How does a binder grip a surface where oily side chains sit among polar and charged ones, spread across strands and loops? It has to cover the nonpolar parts without cutting polar groups off from water and leaving them unpaired. That is the problem this C2 domain-containing protein from Brassicales poses for a nanobody. All structures and binding outcomes here come from computed models of the complex, not from measurements.

Target sequence: MEDLVGLLRIRVKRGMNLVSRDSQSSDPFVVVTMGSQTLKTHRVENNCNPEWNDELTLAFNDHNQPVILEVYDKDTFTSHDKMGDAEIDIRPFLEIQAMGLQDLPDGTEVKRVKPSTDNCLAQESRIAFSNGKIVQDMVLKLRNVESGDVEIQIEWISVP

Starting nanobody: QVQLVESGGGSVQAGGSLRLSCAASGSTLSSYAVGWFRQAPGKEREGVAALLASFGITYYANSVKGRFTVSLDNAKNTVYLQMNSLKPEDTALYYCAATDILKGINTHPEHFDYWGQGTQVTVSA

Backbone model:
């Protein structure tokens, strides 16, 4: 508890154009890791455009650990079942969160983050004010695979 | 290491209410994420609600939002699940589970380290 800075909530919305296997339906699920934390979504059967809409919440302790998203087919973590991966670059979000913005109109755009060689964004990513807090919407381009994107939303949950 | 004991289950008619209790011993729940899970016959165990005890932060499955409320009594080291407007589909064996808050928060049963034995809830039409 002493090391807890806050909570990073990641809503894993959907996958888009995920790779499919020749002999079996794809049953994709997402694993998000940060340090020793490993969180996963439910599995969506027979779908290359799954809608997970699961919320995964990381305990953030500011040890500069990468946040990694991986997509797997079925319930195994074997390399043969992997459908791609991405790093979730949370640095721009944390910079805006540290500003302590309050009382902005719902939908106010605070920042746009462009795709670059230093991130896995498939398109411009919007940091905006929503329901009293900032959120960031991201579409991540999966690496190590022929196709696939994953749409997520992140937000911060403050702790006392 | 925490030990968990559920109580408060029983039979009720649709539209009724029940309050489940999860009493903890061995450790205070303040450093834990506490979840309520349920398992109906022939179905997988599913997450119902969760509480980050020290922060008062709650999560609810869509099927129970607005009807169920989770809360903590620090003095009794007990988490409650208040279940209102009960429906026959709420019939299940209900479990309390806990895990260290520093492991993150997930509704997947495999994420939780400590489990109670369960308490049965039966809702008749």
């Amino acid at each position: 508890m002493e090391d807890l800075v806050g909570l990073l909530r990641i809503r894993v919305k959907r996958g888009m154009n995920l790779v499919s296997r020749d002999s079996q339906s794809s049953d994709p699920f997402v694993v998000v890791t940060m340090g020793s934390q490993t969180l996963k979504t439910h599995r969506v059967e027979n779908n290359c455009n799954p809608e997970w809409n699961d919320e995964l919440t990381l305990a953030f302790n500011d040890h500069n650990q990468p946040v990694i998203l991986e997509v797997y087919d079925k319930d195994t973590f074997t390399s043969h079942d992997k459908m791609g991966d991405a790093e979730i670059d949370i640095r721009p979000f944390l910079e805006i969160q540290a500003m302590g913005l309050q009382d902005l109109p719902d939908g106010t755009e605070v920042k746009r983050v462009k795709p670059s060689t230093d991130n896995c964004l498939a398109q411009e990513s919007r940091i905006a004010f929503s329901n009293g807090k900032i959120v960031q919407d991201m579409v991540l381009k999966l690496r190590n695979v022929e196709s696939g994107d994953v749409e997520i939303q992140i937000e911060w949950i403050s702790v006392p | 290491q925490v030990q968990l004991v559920e109580s408060g289950g029983g039979s009720v008619q649709a539209g009724g209410s029940l309050r489940l209790s999860c009493a903890a011993s061995g450790s205070t729940l303040s450093s834990y994420a506490v979840g309520w899970f349920r398992q109906a016959p022939g179905k997988e165990r599913e997450g119902v609600a969760a509480l980050l005890a020290s922060f008062g932060i709650t999560y609810y499955a869509n099927s129970v939002k607005g009807r169920f409320t989770v809360s903590l009594d620090n003095a009794k080291n007990t988490v409650y699940l208040q279940m209102n407007s009960l429906k026959p589909e709420d019939t299940a064996l209900y479990y309390c589970a806990a895990t260290d808050i520093l492991k993150g928060i997930n509704t997947h049963p495999e994420h939780f380290d400590y489990w109670g034995q369960g308490t049965q809830v039966t809702v008749s039409a």

Numbering runs sequentially along each chain, not by an antibody scheme, and every mutation is in the binder.

Where does the starting design touch? In its CDR2 loop, L52 and F55 rest on nonpolar target residues, and Y59 hydrogen-bonds to target T57. In CDR3, L102 meets target L4, residues G104 to N106 lie against the target's strands, and E110 forms a salt bridge with target K40.

Step 1. What does N106A do in CDR3?

Prediction: It outperforms the starting design in silico and becomes the working design. Asparagine lies against target L39 and hydrogen-bonds to the backbone of target K40, whereas alanine keeps only the L39 contact. Elsewhere, binder F55 gains contact with target L7, and binder H111 with target L39. A smaller side chain may let the surfaces settle together well enough to repay the lost bond.

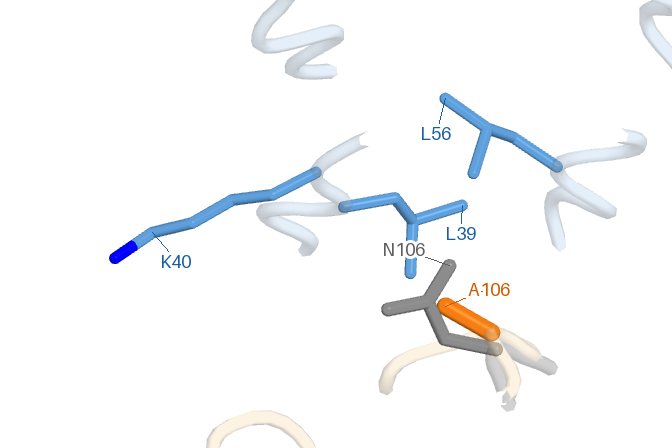
N106A beside target L39, K40 and L56, with the old side chain gray, the new one orange and target residues blue. Dashes in these pictures mark polar contacts in a single prediction; some don't hold up in repeat predictions, and the text doesn't count them.

Step 2. How does I101G, also in CDR3, fare?

Prediction: Binding is computed to be far weaker than for the working design. Isoleucine leans on target M1, and with glycine the binder has no reliable placement. Removing the side chain takes away nonpolar surface and frees the backbone, either of which could unsettle the loop.

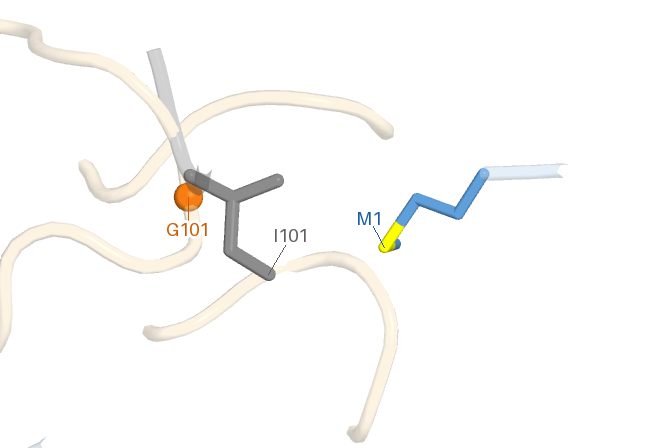
I101G near target M1, with the variant laid onto the earlier design's pose.

Step 3. What happens with F55L in CDR2?

Prediction: It underperforms by a wide margin in silico. Phenylalanine spans target L4, L7, I157, S158, V159 and P160, a largely nonpolar patch formed by both ends of the chain. The leucine variant cannot be positioned with confidence. Leucine is also hydrophobic, so the ring's broad, flat shape probably matters.

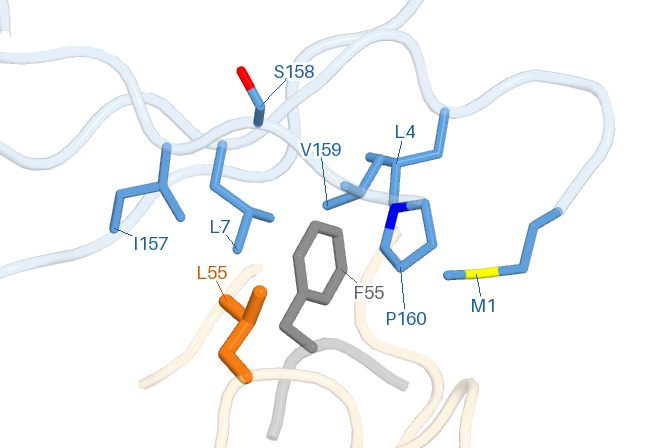
F55L among target M1, L4, L7 and I157 to P160.

Step 4. What if the side chain facing target L39 grows, through A106L?

Prediction: Modelled binding is much weaker. Alanine sits against that target leucine, but no dependable arrangement emerges for the variant. Since alanine does better than both asparagine and leucine, size seems more important here than greasiness.

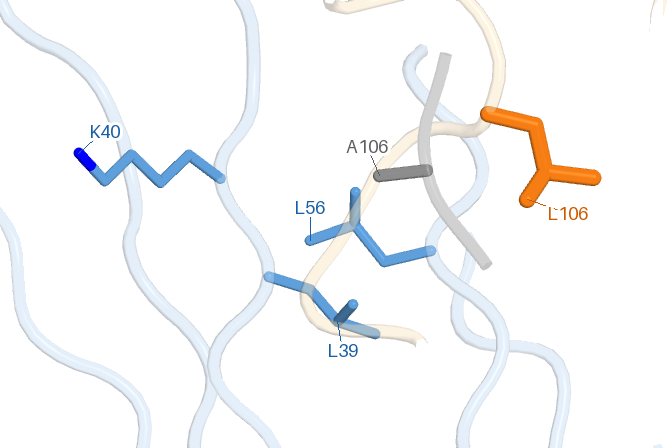
A106L overlaid on the earlier design's pose, with target L39, K40 and L56.

Step 5. What comes of G104L in CDR3?

Prediction: The variant falls far behind the working design in silico. Glycine hydrogen-bonds through its backbone to target Q37, while the leucine variant's contacts are too uncertain to read. There may be no room for a side chain, or the loop may need a bend that glycine makes most easily.

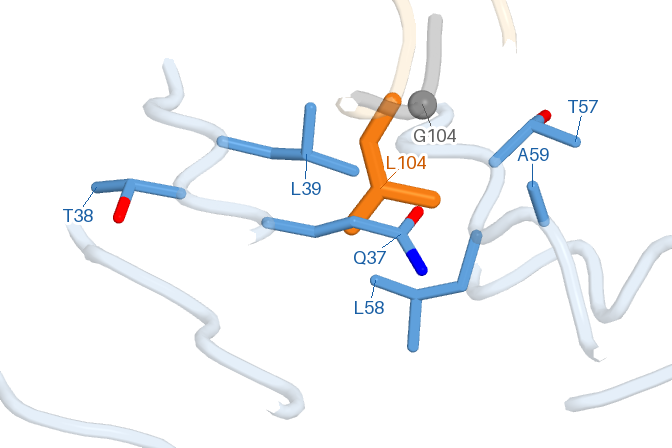
G104L laid onto the earlier design's pose, near target Q37 to L39 and T57 to A59.

Step 6. How do S30R in CDR1 and I101A in CDR3 behave together?

Prediction: Expected binding is far weaker. Beforehand, binder S30 only grazes target M1 and binder I101 rests against it. Afterward, the model offers no trustworthy pose. Trimming the isoleucine echoes step 2, but the bulky, charged arginine could also contribute.

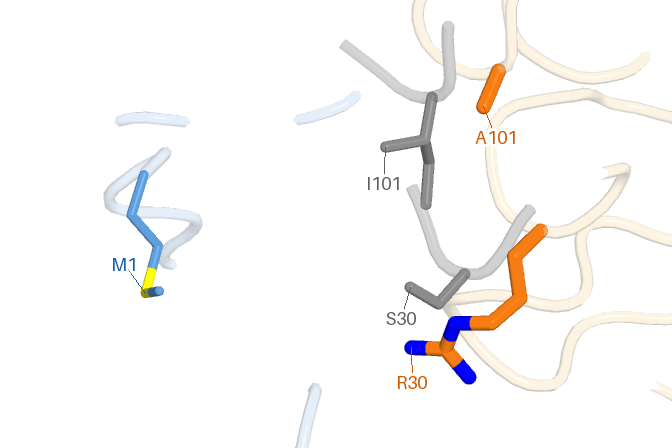
S30R and I101A with target M1.

Step 7. What does a polar side chain do in place of glycine, as in G104Q?

Prediction: This mutation heavily underperforms in silico. Where glycine makes its backbone bond to target Q37, glutamine leaves the binding arrangement unresolved. A polar and an oily replacement now fare alike, which points to space or backbone shape as the constraint.

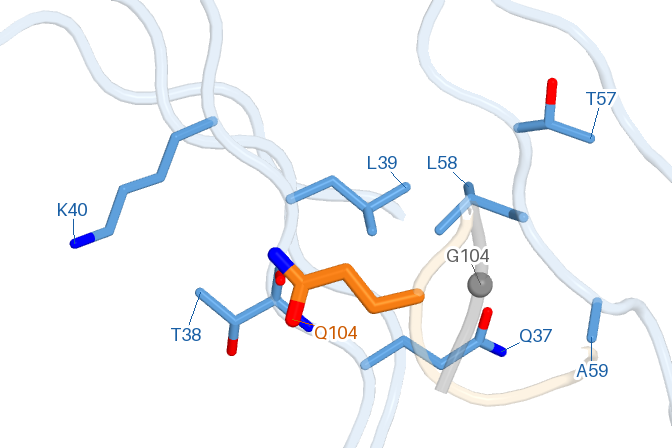
G104Q superimposed on the earlier design's pose, with target Q37 to K40 and T57 to A59.

Step 8. What is the effect of I57E in CDR2?

Prediction: Modelled binding is stronger, so I57E joins N106A in the working design. Isoleucine contacts target I157. Glutamate preserves that contact and adds a salt bridge to target R9, although binder H111 loses touch with target L39. Glutamate seems suited to this mixed spot because its carbon stem can lie on a nonpolar neighbor while its acidic tip meets the arginine.

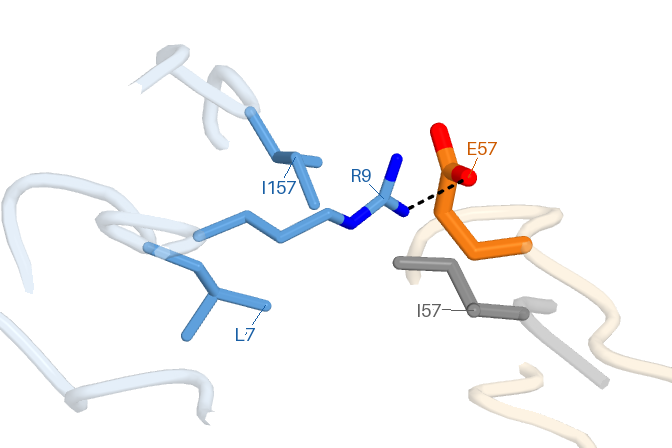
I57E beside target L7, R9 and I157.

Step 9. What follows from pairing the reversal E57I with E110D in CDR3?

Prediction: The pair underperforms sharply in silico. The restored isoleucine touches target T57 and I157 but cannot make the salt bridge to target R9. Binder D110, one carbon shorter than glutamate, loses the bridge to target K40 and finds no steady partner. The backbone bond from binder G104 to target Q37 also disappears. Losing both charge pairs is a likely cause, though each mutation's share is unclear.

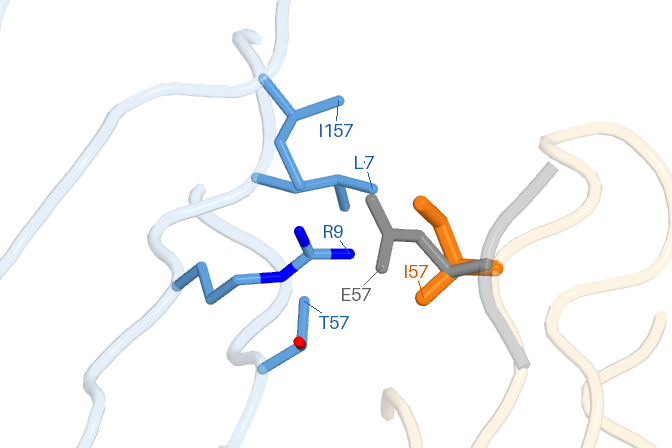
E57I with target L7, R9, T57 and I157, the old binder laid onto the new pose.

Step 10. How does the interface respond to F55Y?

Prediction: Computed binding is weaker. Tyrosine retains phenylalanine's contacts with target L4, V159 and P160 but gives up those with target L7, I157 and S158. Binder Y59 regains a hydrogen bond to target T57, which does not make up the difference. Together with step 3, this suggests that the patch prefers an aromatic ring without a polar hydroxyl.

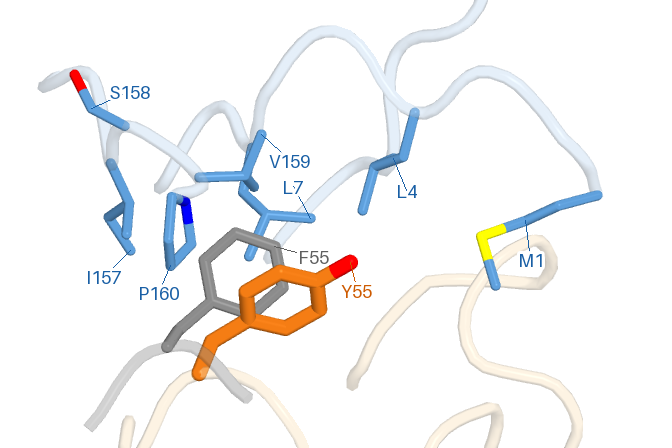
F55Y among target M1, L4, L7 and I157 to P160.

Step 11. What about I101N in CDR3?

Prediction: In silico, it greatly underperforms the working design. Isoleucine now only brushes target M1, L7 and A59, yet asparagine leaves the complex without a convincing pose. Such light contacts do not explain so large a loss. Every variant lacking this isoleucine does poorly in the models, so its nonpolar bulk may help shape the loop.

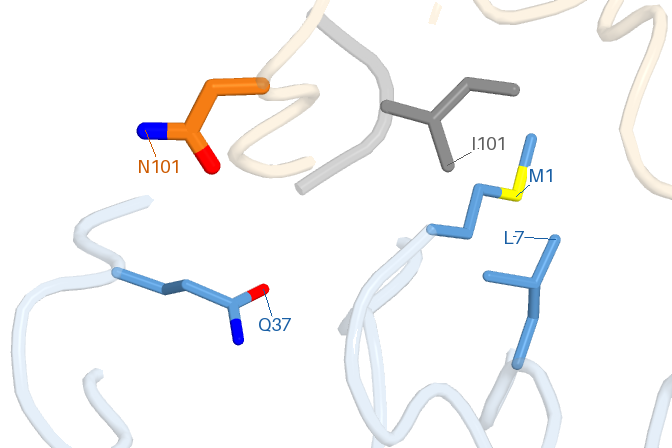
I101N placed on the earlier design's pose, near target M1, L7 and Q37.

Step 12. What happens when F55Y comes with L102S in CDR3?

Prediction: Binding is expected to be much weaker. In the working design, F55 covers its nonpolar patch and L102 skims target L4, Q37 and A59. The double mutant has no reliable pose to compare. The drop exceeds that of F55Y alone, so serine appears to add a cost when the tyrosine is present.

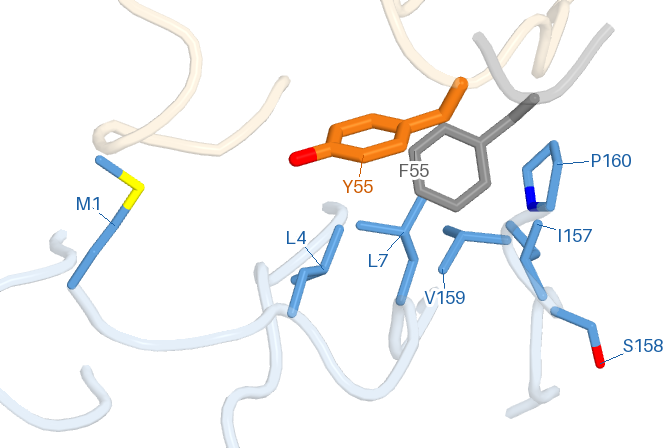
F55Y with target M1, L4, L7 and I157 to P160.

Step 13. Does S30P in CDR1 change anything?

Prediction: Modelled binding is about the same, and the working design keeps serine. Serine has no lasting contact with the target, and proline only just reaches target M1. Binder H111 also returns to target L39. This peripheral position seems to tolerate proline's rigid ring without profiting from it.

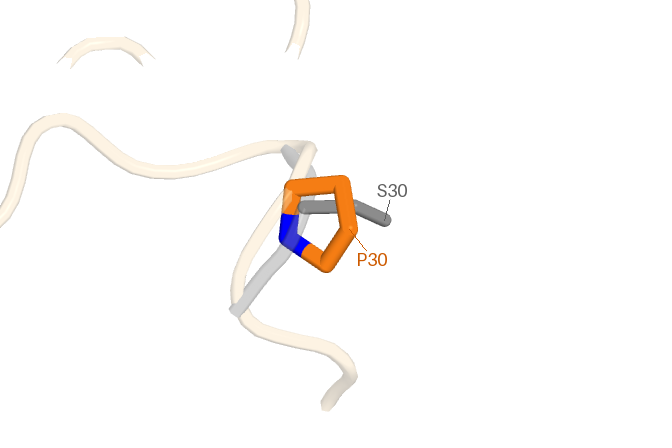
S30P, with no target residue close enough to be drawn.

Step 14. How does F55Y fare alongside I105L in CDR3?

Prediction: The combination underperforms in silico. Tyrosine contacts target L4, L7, V159 and P160 but loses target I157 and S158. Leucine keeps isoleucine's backbone-to-backbone hydrogen bond with target T57, though it no longer nestles against that residue. Binder H108 gains contact with target T41 and hydrogen bonds to the backbones of target T41 and H42. The outcome resembles that of F55Y alone, and shows that new bonds need not bring a net gain.

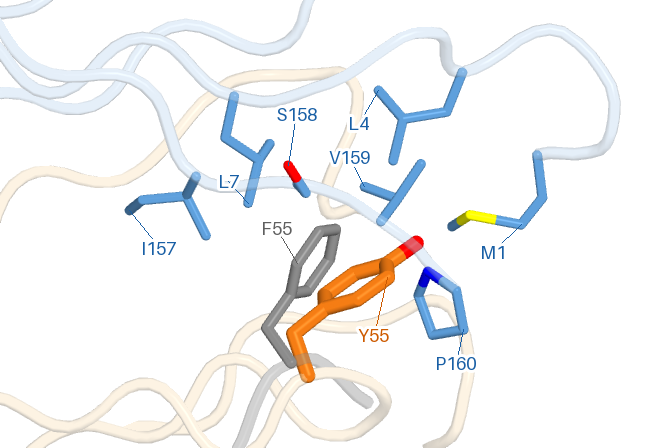
F55Y beside target M1, L4, L7 and I157 to P160.

Step 15. What does K103R do in CDR3?

Prediction: It performs on a par with the working design in silico and is not carried forward. Lysine and arginine both make only glancing contact with target Q37 and L39. The positive charge is unchanged and no new partner appears, which fits the neutral result.

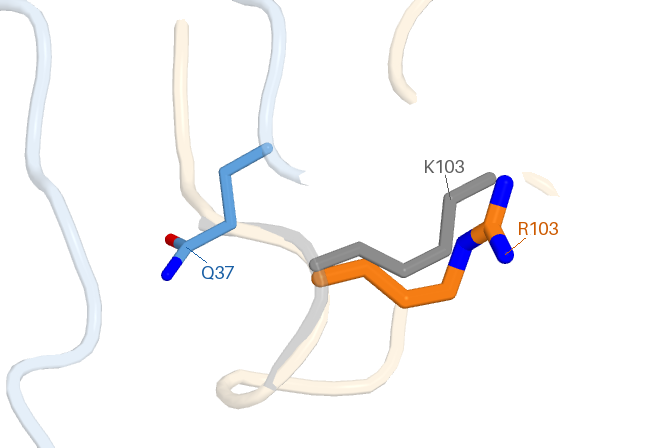
K103R next to target Q37.

Step 16. What if one acid replaces another in CDR2, through E57D?

Prediction: The result is weaker computed binding. Aspartate still forms the salt bridge with target R9, but it loses glutamate's contact with target I157. Charge therefore seems to be only part of glutamate's value, with its extra carbon helping it reach the nonpolar neighbor.

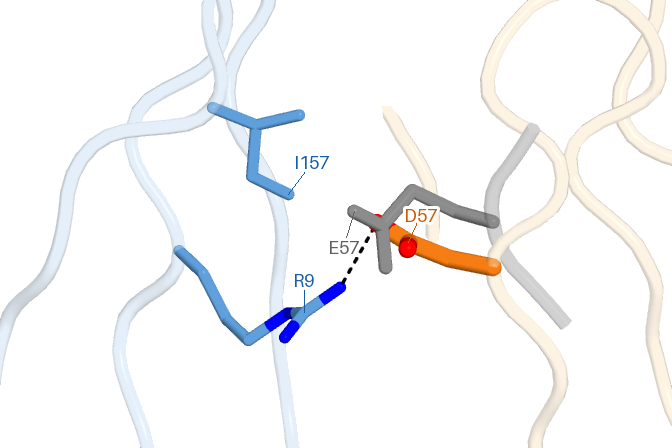
E57D with target R9 and I157.

Step 17. What do L102S and I105L do together in CDR3?

Prediction: They outperform the working design in silico, and both are kept. Serine trades leucine's faint contacts with target L4, Q37 and A59 for a firmer one with target M1. Binder L105 holds the backbone bond to target T57 without isoleucine's close packing there, and binder Y59 regains its hydrogen bond to the same threonine. A small resettling of the loops may be responsible, but neither mutation can be credited alone. Each appeared earlier in a losing pair with F55Y, so a poor combination need not rule out its parts.

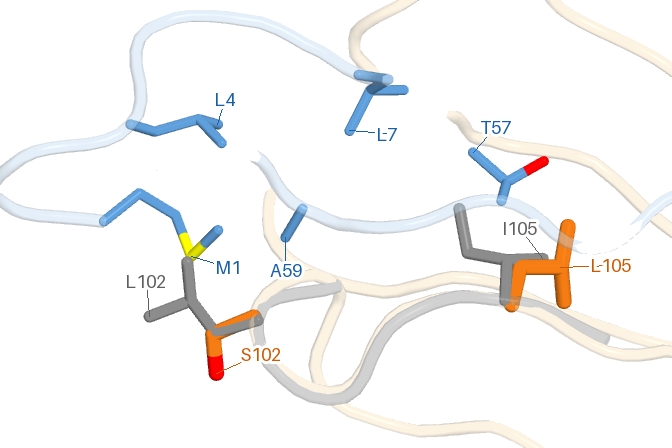
L102S and I105L with target M1, L4, L7, T57 and A59.

Which design comes out best overall? It is the one carrying I57E, L102S, I105L and N106A. Its predicted binding is far stronger than that of the starting nanobody, and its interface is modelled with moderate confidence.

Final nanobody: QVQLVESGGGSVQAGGSLRLSCAASGSTLSSYAVGWFRQAPGKEREGVAALLASFGETYYANSVKGRFTVSLDNAKNTVYLQMNSLKPEDTALYYCAATDISKGLATHPEHFDYWGQGTQVTVSA

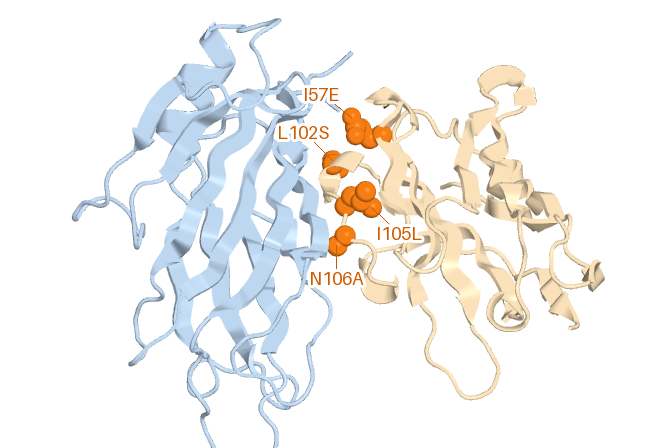
The whole final complex, with the target pale blue, the binder pale orange and the side chains that differ from the start as orange spheres.

What does this target want from a binder? In CDR2, the predictions favor phenylalanine at position 55, spread over target L4, L7 and I157 to P160. They favor glutamate at binder position 57, long enough to pair with target R9 while touching target I157. Nearby, binder Y59 hydrogen-bonds to target R9 and T57 and lies against target R9 and E55, though no step tests a replacement.

In CDR3, the models prefer nonpolar isoleucine at 101, glycine at 104 beside target Q37, and a small alanine at 106 against target L39. Binder S102 and L105 are favored as a pair, with the backbone of L105 bonded to target T57. Binder E110 appears worth keeping for its reach to target K40, although it is changed only in a double mutant.

The predictions argue against leucine or tyrosine at binder position 55, shortening either glutamate, shrinking I101 or making it polar, and adding bulk at 104 or 106. At the fringe of the interface, S30P and K103R make little predicted difference.